# Designing a minibinder against a DUF5105 protein

The target is a DUF5105 domain-containing protein from Eubacteriales, and the sequence used here may be just one domain of it. The binding site is a broad, largely hydrophobic surface formed by several helices and nearby loops.

Target sequence: MKQYVKKTVVFILTASLMLLTGCQQPFDATGYTQAVLDMVTRGETKAYEAISESSEEEAKKQYEAAIDSYMQEFDSLGFSDELTEKYRSYIPNLMQKTKYTVQEAKEQDDGSFEVGVEVEPIIMFGGIEELLQQKLQDYLSQVQNNILNNQAAPTDEEMTEAAGEMLYECLNTALENPQYGDKTTITVHVQESETENVWEIPGEDVDALMTALIDTTGAEEAFTLS

Starting binder, 82 residues: DEEEIIEFFEEKIEILEEQLREFDEEIKELEGESDDDDEEEDEEKEEKLIKLIIKREEARFLLIVVKILKKLYDIFFKMFKR

The two are predicted to dock like this:
Amino acid sequence: MKQYVKKTVVFILTASLMLLTGCQQPFDATGYTQAVLDMVTRGETKAYEAISESSEEEAKKQYEAAIDSYMQEFDSLGFSDELTEKYRSYIPNLMQKTKYTVQEAKEQDDGSFEVGVEVEPIIMFGGIEELLQQKLQDYLSQVQNNILNNQAAPTDEEMTEAAGEMLYECLNTALENPQYGDKTTITVHVQESETENVWEIPGEDVDALMTALIDTTGAEEAFTLS
Amino acid sequence: DEEEIIEFFEEKIEILEEQLREFDEEIKELEGESDDDDEEEDEEKEEKLIKLIIKREEARFLLIVVKILKKLYDIFFKMFKR
């Protein structure tokens, strides 16, 4: 089931656009790439709707379905519904902070386009180590005090919820002043699909964009505490 | 590198699981030494037992934290990296 969830998300992030113009105007690959990125990172559907001929309702439904598919992985963590909803809200908040600049498309000899996307990766775990250490120590001190005062230690469920809340607070606080890495440029290919006049960005290029937009490195430094 | 990060979490988990086993064994041994003959000895045993229980609960919490962090890292990595 996890394999199907990943493919569903990739399918939703891989957008197809049919634009039929007479015999004179080239496909607007720059605008298409911009619309796809704005939809998948910011939930902005207007340009995507115009290009894809989808309704606002359908575009928003696809965006929310992608978020929901990732949230299925959270079911195994043992978090409350309230905490799970906090993590659900974190995902779009992180995506909205990503930095990218879509460059002018370059038409190729075969009629496809190469579109450069300049990316400044957001460092997801940047700056959370000290705050997380503080929160863990505060909680451990409270556990110690409870035991010394003949009060019950927290259950596994309570500890799980507390740990999840601490990490959420650190991640959410880091979004107030995000850290970014060095700029890089990802080239995506905009090409006709198997259906004539239906344009798409290959899934491999979408994956490369997502990998470049969000830097997940530095987790080991952020999580070195005991 | 994803493999290095996963190994980091797994190593932390192994260390904490071993610590937890050691504390559980020490607590079990101390509880098995119950003796009603000497009230002063019973007070020293209880103080040692409380200290061991605190250490065990700290290790238990840290183990839960690392396991959650590993799972969250896996989720976020799958979400943004393939």

The binder lays its second helix along the site, with further contacts from its first helix and C-terminal tail. Every structure and binding outcome here comes from computation, not measurement. Each step mutates the binder and compares it with the baseline, the best design so far.

## Step 1: K12R + I75L

In the K12R + I75L variant, the predicted interaction with the target is preserved. Binder position 12 makes no lasting contact with either side chain. In helix 2, I75 rests against target E73, F74 and L77, whereas leucine keeps only F74, apparently at little cost. The starting design remains the baseline.

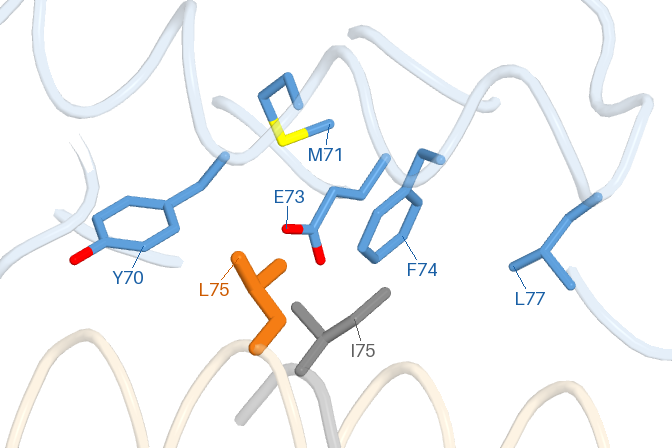
I75L beside target E73, F74 and L77, with the old side chain gray, the new one orange and target residues blue. These views use one predicted model apiece and draw its polar contacts as dashes; the text follows the consensus of the predictions, so the two can differ.

## Step 2: F61Y + F80A

The pair F61Y + F80A is predicted to underperform the baseline and is dropped. Binder F61 sits among target L136, Y139, L140, M159 and M166; tyrosine gains A163 but loses L140. Near the end of helix 2, alanine gives up F80's packing against target L94, M95, M210 and I214. A hydroxyl in greasy surroundings or the missing ring could each be responsible.

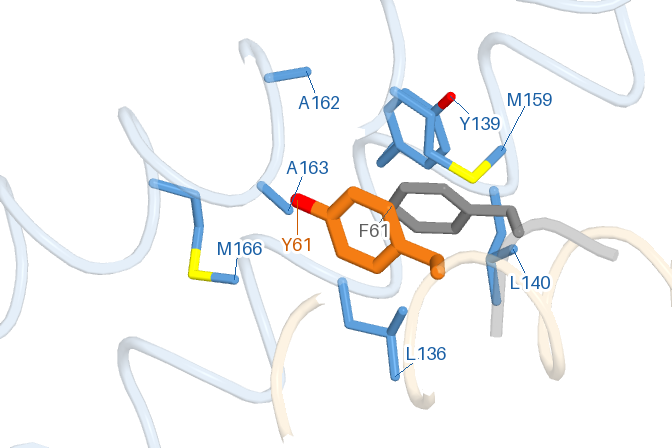
F61Y among target L136, Y139, L140, M159, A163 and M166.

## Step 3: K78W + F80W

Carrying K78W + F80W, the binder is essentially unchanged in predicted binding, so the baseline stays. K78 only grazes target Y70, and tryptophan finds no stable partner there. Binder W80 keeps target M95 and M210 and reaches V40, but loses L94, I214 and the backbone hydrogen bond with T211. The larger ring seems merely to exchange contacts.

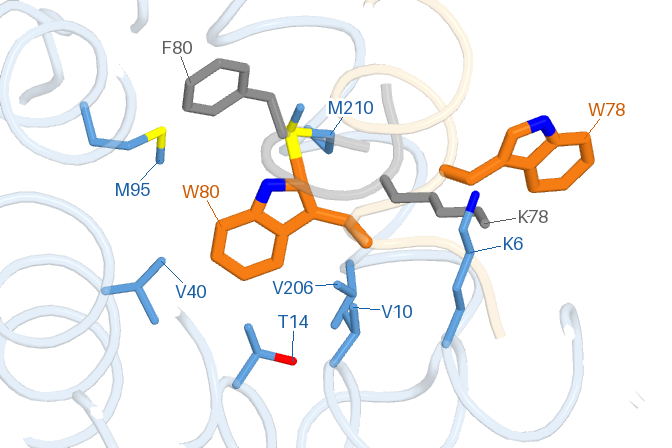
F80W and K78W near target V40, M95 and M210, with the old binder overlaid on the new pose.

## Step 4: F9V + F80Q

As for F9V + F80Q, the modelled binder ends up binding about as well as before, and neither mutation is kept. In helix 1, valine loses F9's contact with target F223. Binder Q80 packs against target M210 and T211 and hydrogen-bonds to their backbone, which may compensate for the lost aromatic packing.

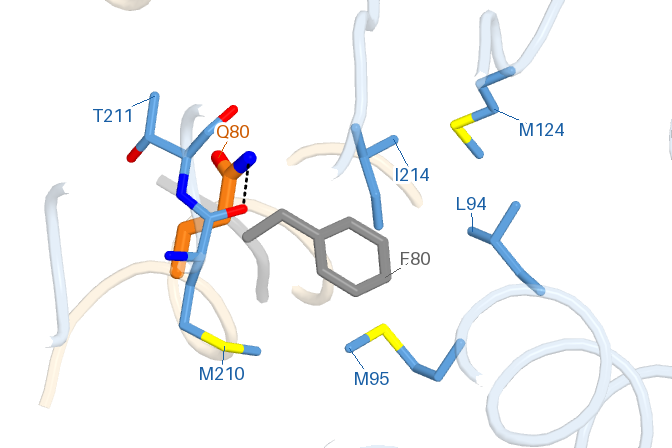
F80Q beside target M210, T211 and I214.

## Step 5: E57F + L69F

Given E57F + L69F, the binder will likely bind no differently, and the baseline stands. Binder F57 trades glutamate's contact with target I147 for V143, P154 and M159, while F61 loses M159. Binder F69 adds target F125 and I128 to leucine's L167 and F223. A longer contact list need not mean a better design.

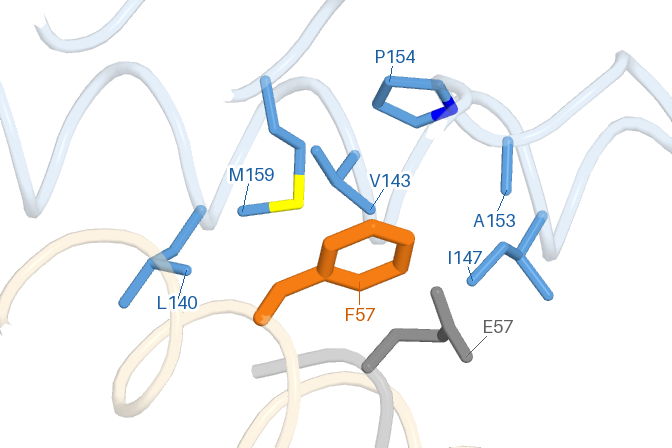
E57F near target V143, I147, A153, P154 and M159.

## Step 6: I68H + F76M

The binder carrying I68H + F76M falls below the baseline in predicted binding and is set aside. Histidine retains I68's contacts with target F79 and T160 and hydrogen-bonds to the backbone of L77, but it places a polar ring against hydrophobic residues. Binder M76 keeps target M124 while losing the aromatic partners F74 and Y90. Either change could explain the decline.

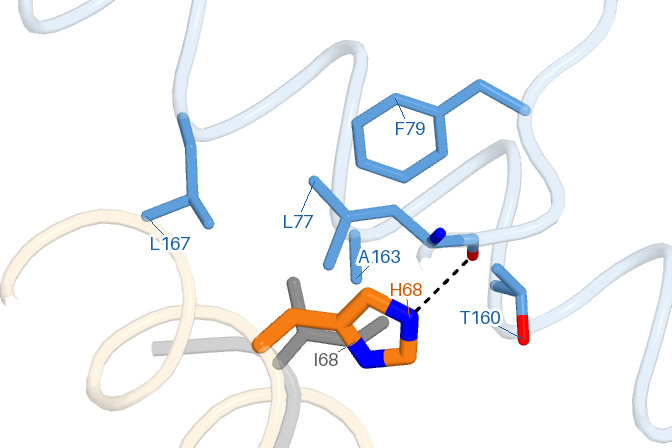
I68H beside target L77, F79 and T160.

## Step 7: F61V + M79N

In the F61V + M79N variant, the computed interaction holds level, leaving the baseline in place. Binder V61 loses target M166 but retains L136, Y139, L140 and M159, so a ring seems dispensable here. Binder N79 loses methionine's packing against target Y70 and I91, though binder F76 picks up I91.

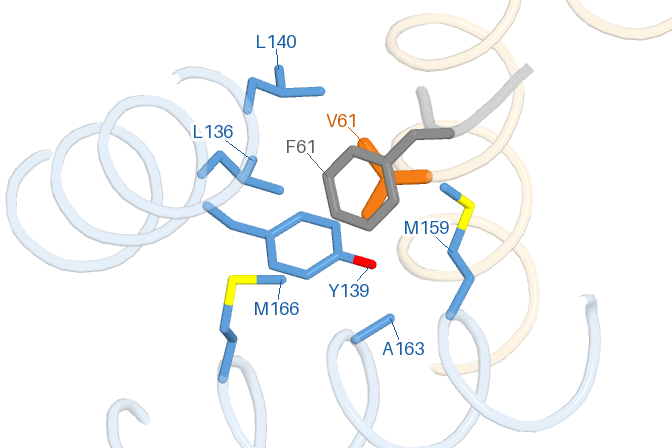
F61V among target L136, Y139, L140 and M159.

## Step 8: E57N + I64M

The pair E57N + I64M is predicted to match the baseline and is not adopted. Binder position 57 moves from target I147 and A153 to P154 and M159. Binder M64 keeps target T160 but loses D156 and M159. The salt bridge to target D156 passes from binder R60 to R56, so contacts are mostly redistributed.

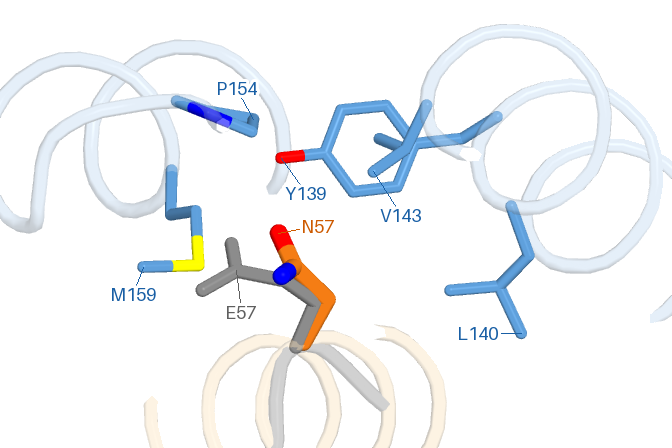
E57N near target P154 and M159, with the old binder overlaid on the new pose.

## Step 9: F61Y + K78L

Carrying F61Y + K78L, the binder is impaired in predicted binding, and the baseline is retained. Binder L78 has no lasting contact, while Y61 again gains target A163 and loses L140. Both tyrosine variants fare worse, whereas the valine variant keeps L140 and holds level. This suggests that the hydroxyl suits this nonpolar patch poorly, although F61Y is never tested alone.

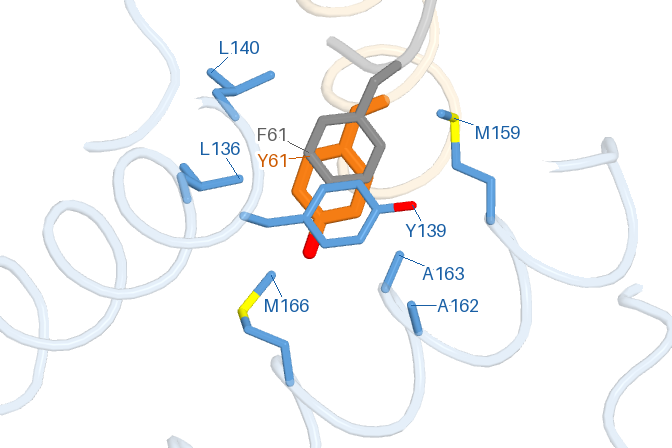
F61Y amid target L136, Y139, L140, A163 and M166.

## Step 10: F76M + F80Y

As for F76M + F80Y, predicted binding ends up much as before, so neither is carried forward. Binder M76 leaves target F74, Y90 and M124 for I214. Binder Y80 keeps target M95 and M210, reaches L13 and V40, and hydrogen-bonds to V40's backbone. Tolerance of F76M here casts suspicion on I68H in step 6, though Y80 might be masking a loss.

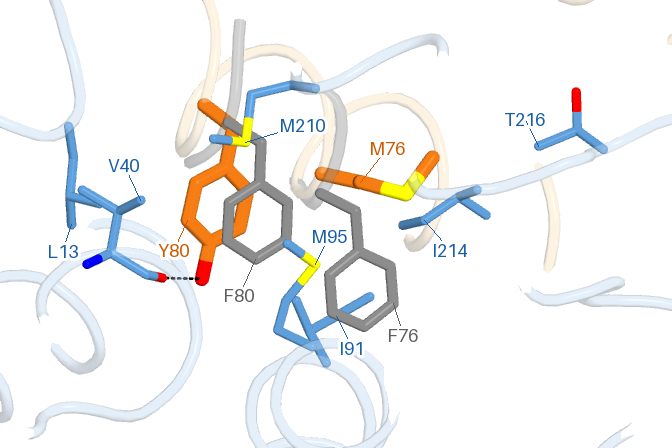
F80Y and F76M near target L13, V40, M95, M210 and I214, with the old binder overlaid on the new pose.

## Step 11: K71M + F80K

If the binder is given K71M + F80K, it is expected to bind about equally well, and the baseline stays. Methionine adds target E73 and F74 to K71's contact with L77. Binder K80 loses target L94, M95 and M210, but lies along T211 and I214 and hydrogen-bonds to the latter's backbone. Position 80 apparently accepts varied side chains that can reach a partner.

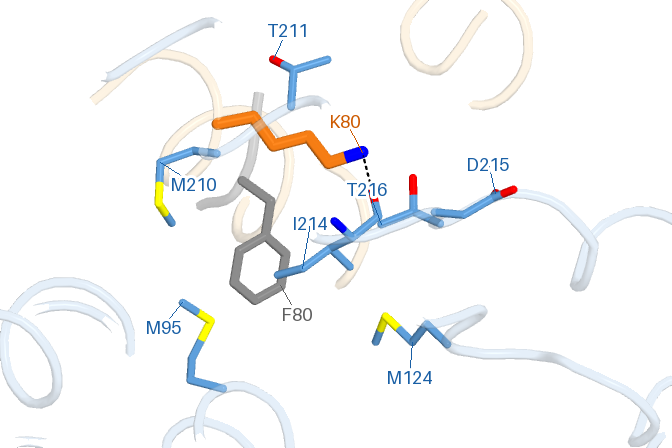
F80K beside target T211 and I214.

## Step 12: E58Q + R82K

The binder carrying E58Q + R82K matches the baseline in predicted binding and does not replace it. Binder Q58 keeps target L140 and adds L225. The pose shifts, and the terminal lysine rests against target V10 and T14, giving up arginine's salt bridge with D207. That bridge appears unnecessary.

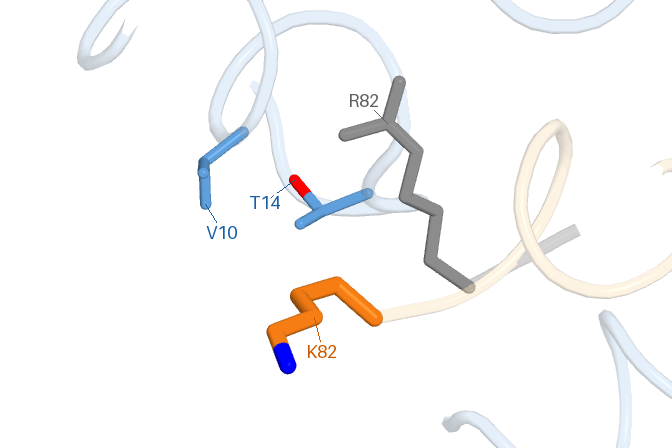
R82K near target V10 and T14, with the old binder overlaid on the new pose.

## Step 13: E17Q + M79I

In the E17Q + M79I variant, the predicted interaction is strengthened, and this design becomes the baseline. Binder position 17, in helix 1, has no stable target contact before or after. Binder I79 touches target Y70 and I91 just as methionine does, but binder F76 and F80 now also meet I91. The less flexible, branched side chain may organize this cluster, although removing the charge at 17 could contribute too.

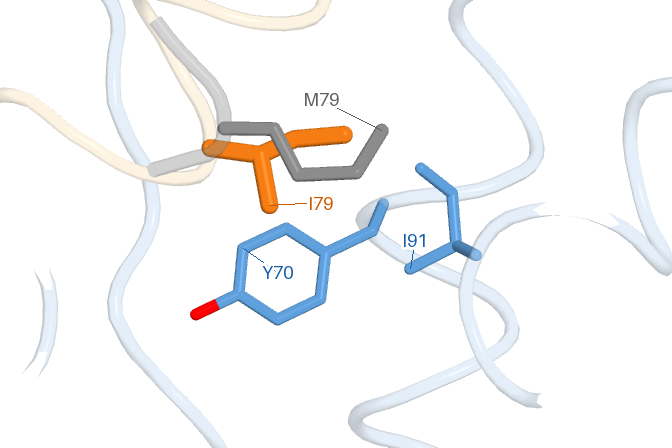
M79I against target Y70 and I91.

## Step 14: E4K + L72F

The pair E4K + L72F is computed to tie with the new baseline and is not kept. Neither residue at binder position 4 holds a target contact. Binder F72 adds target Y90, M124 and L171 to leucine's F74 and Y87. Meanwhile binder F76 loses target Y90 and I68 loses L167, so the ring may largely take over its neighbors' space.

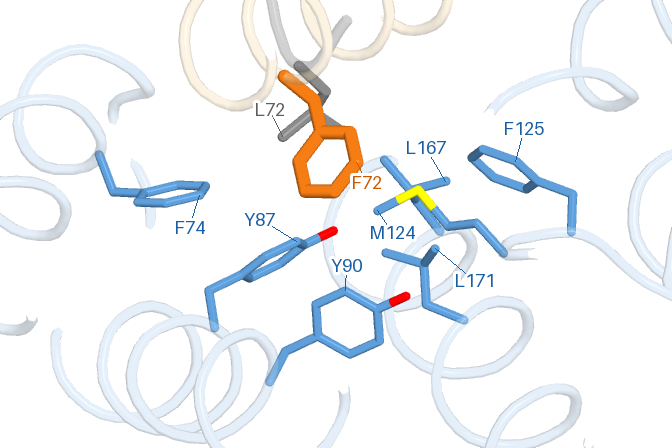
L72F among target F74, Y87, Y90, M124 and L171.

## Step 15: I5T + V65L

Carrying I5T + V65L, the binder is improved in predicted binding and becomes the baseline. I5 only brushes target T216 and E220, whereas T5 makes a backbone hydrogen bond to E220. In helix 2, V65 touches target L136 and A163; leucine keeps A163 and reaches L167 and L225, while binder L62 takes up L136. Leucine's longer reach and better helix propensity are plausible causes, but its effect cannot be separated from threonine's.

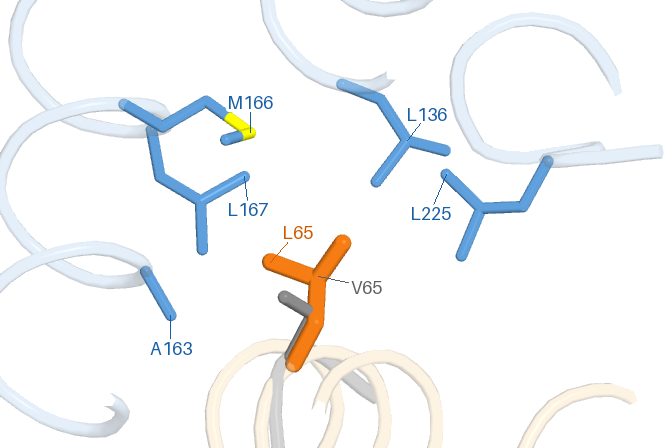
V65L among target L136, A163, L167 and L225.

## Step 16: L69Y + R82G

As for L69Y + R82G, the binder is predicted to bind about as well as the baseline, which stands. Binder Y69 keeps target L167 and F223, adds F125, I128, A219 and A222, and hydrogen-bonds to A219's backbone. However, binder K12 loses its hold on target T224, and G82 gives up arginine's contact with target K7. As in step 5, a ring at 69 brings no net benefit.

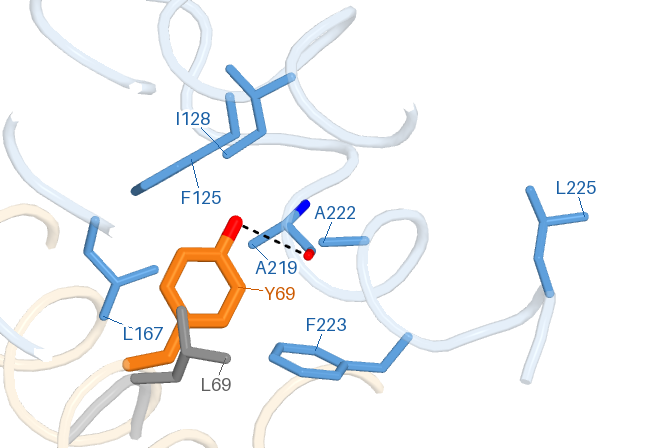
L69Y among target F125, I128, L167, A219, A222 and F223.

## Step 17: I68V + K71Q

Given I68V + K71Q, the binder will likely bind no differently, so the baseline is unchanged. Binder V68 keeps target F79 and swaps T160 for A163, while Q71 preserves lysine's contact with target L77. T5's hydrogen bond and the packing of binder F76 and I79 against target I91 disappear, so these contacts may not fully explain the earlier gains.

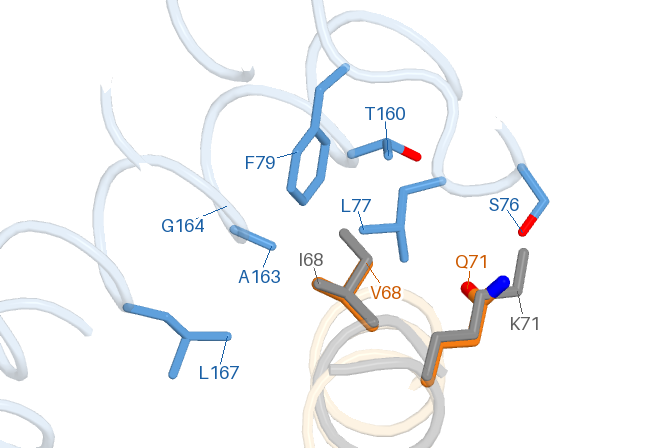
I68V and K71Q near target L77, F79, T160 and A163.

## What this target wants

The best design is that of step 15, carrying I5T + E17Q + V65L + M79I. It is predicted to bind better than the start, with a confidently modelled interface.

Final sequence: DEEETIEFFEEKIEILQEQLREFDEEIKELEGESDDDDEEEDEEKEEKLIKLIIKREEARFLLILVKILKKLYDIFFKIFKR

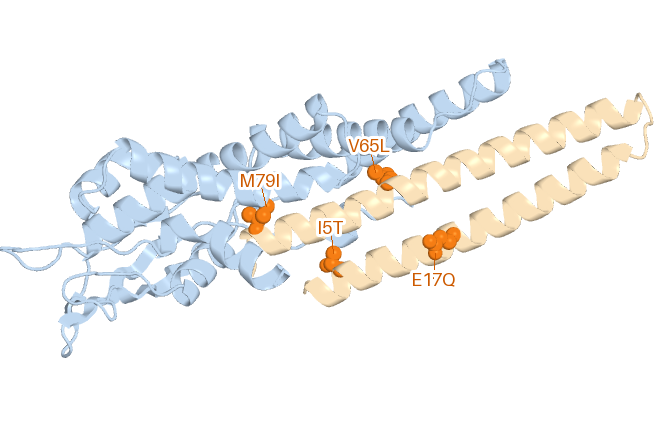
The final complex, with the target pale blue, the binder pale orange and side chains that differ from the start as orange spheres.

The predictions favor a continuous hydrophobic face on binder helix 2, carried by positions 61, 65, 68, 69, 72, 76, 79 and 80. Position 61 suits a nonpolar side chain, phenylalanine or valine, against target L136, Y139 and L140. Position 68 suits isoleucine or valine beside target F79. The favored design has leucine at 65, reaching target L167 and L225, and isoleucine at 79, between target Y70 and I91, though each arrives with a partner mutation in helix 1 that may share the credit.

Leucine suffices at binder positions 69 and 72, and phenylalanine at 76 fits among the target's aromatics. Position 80 accepts aromatic or long polar side chains, and the terminal arginine is replaceable. The predictions argue against tyrosine at 61 and, less clearly, histidine at 68 and alanine at 80. They give little reason to add bulk simply to touch more of the target.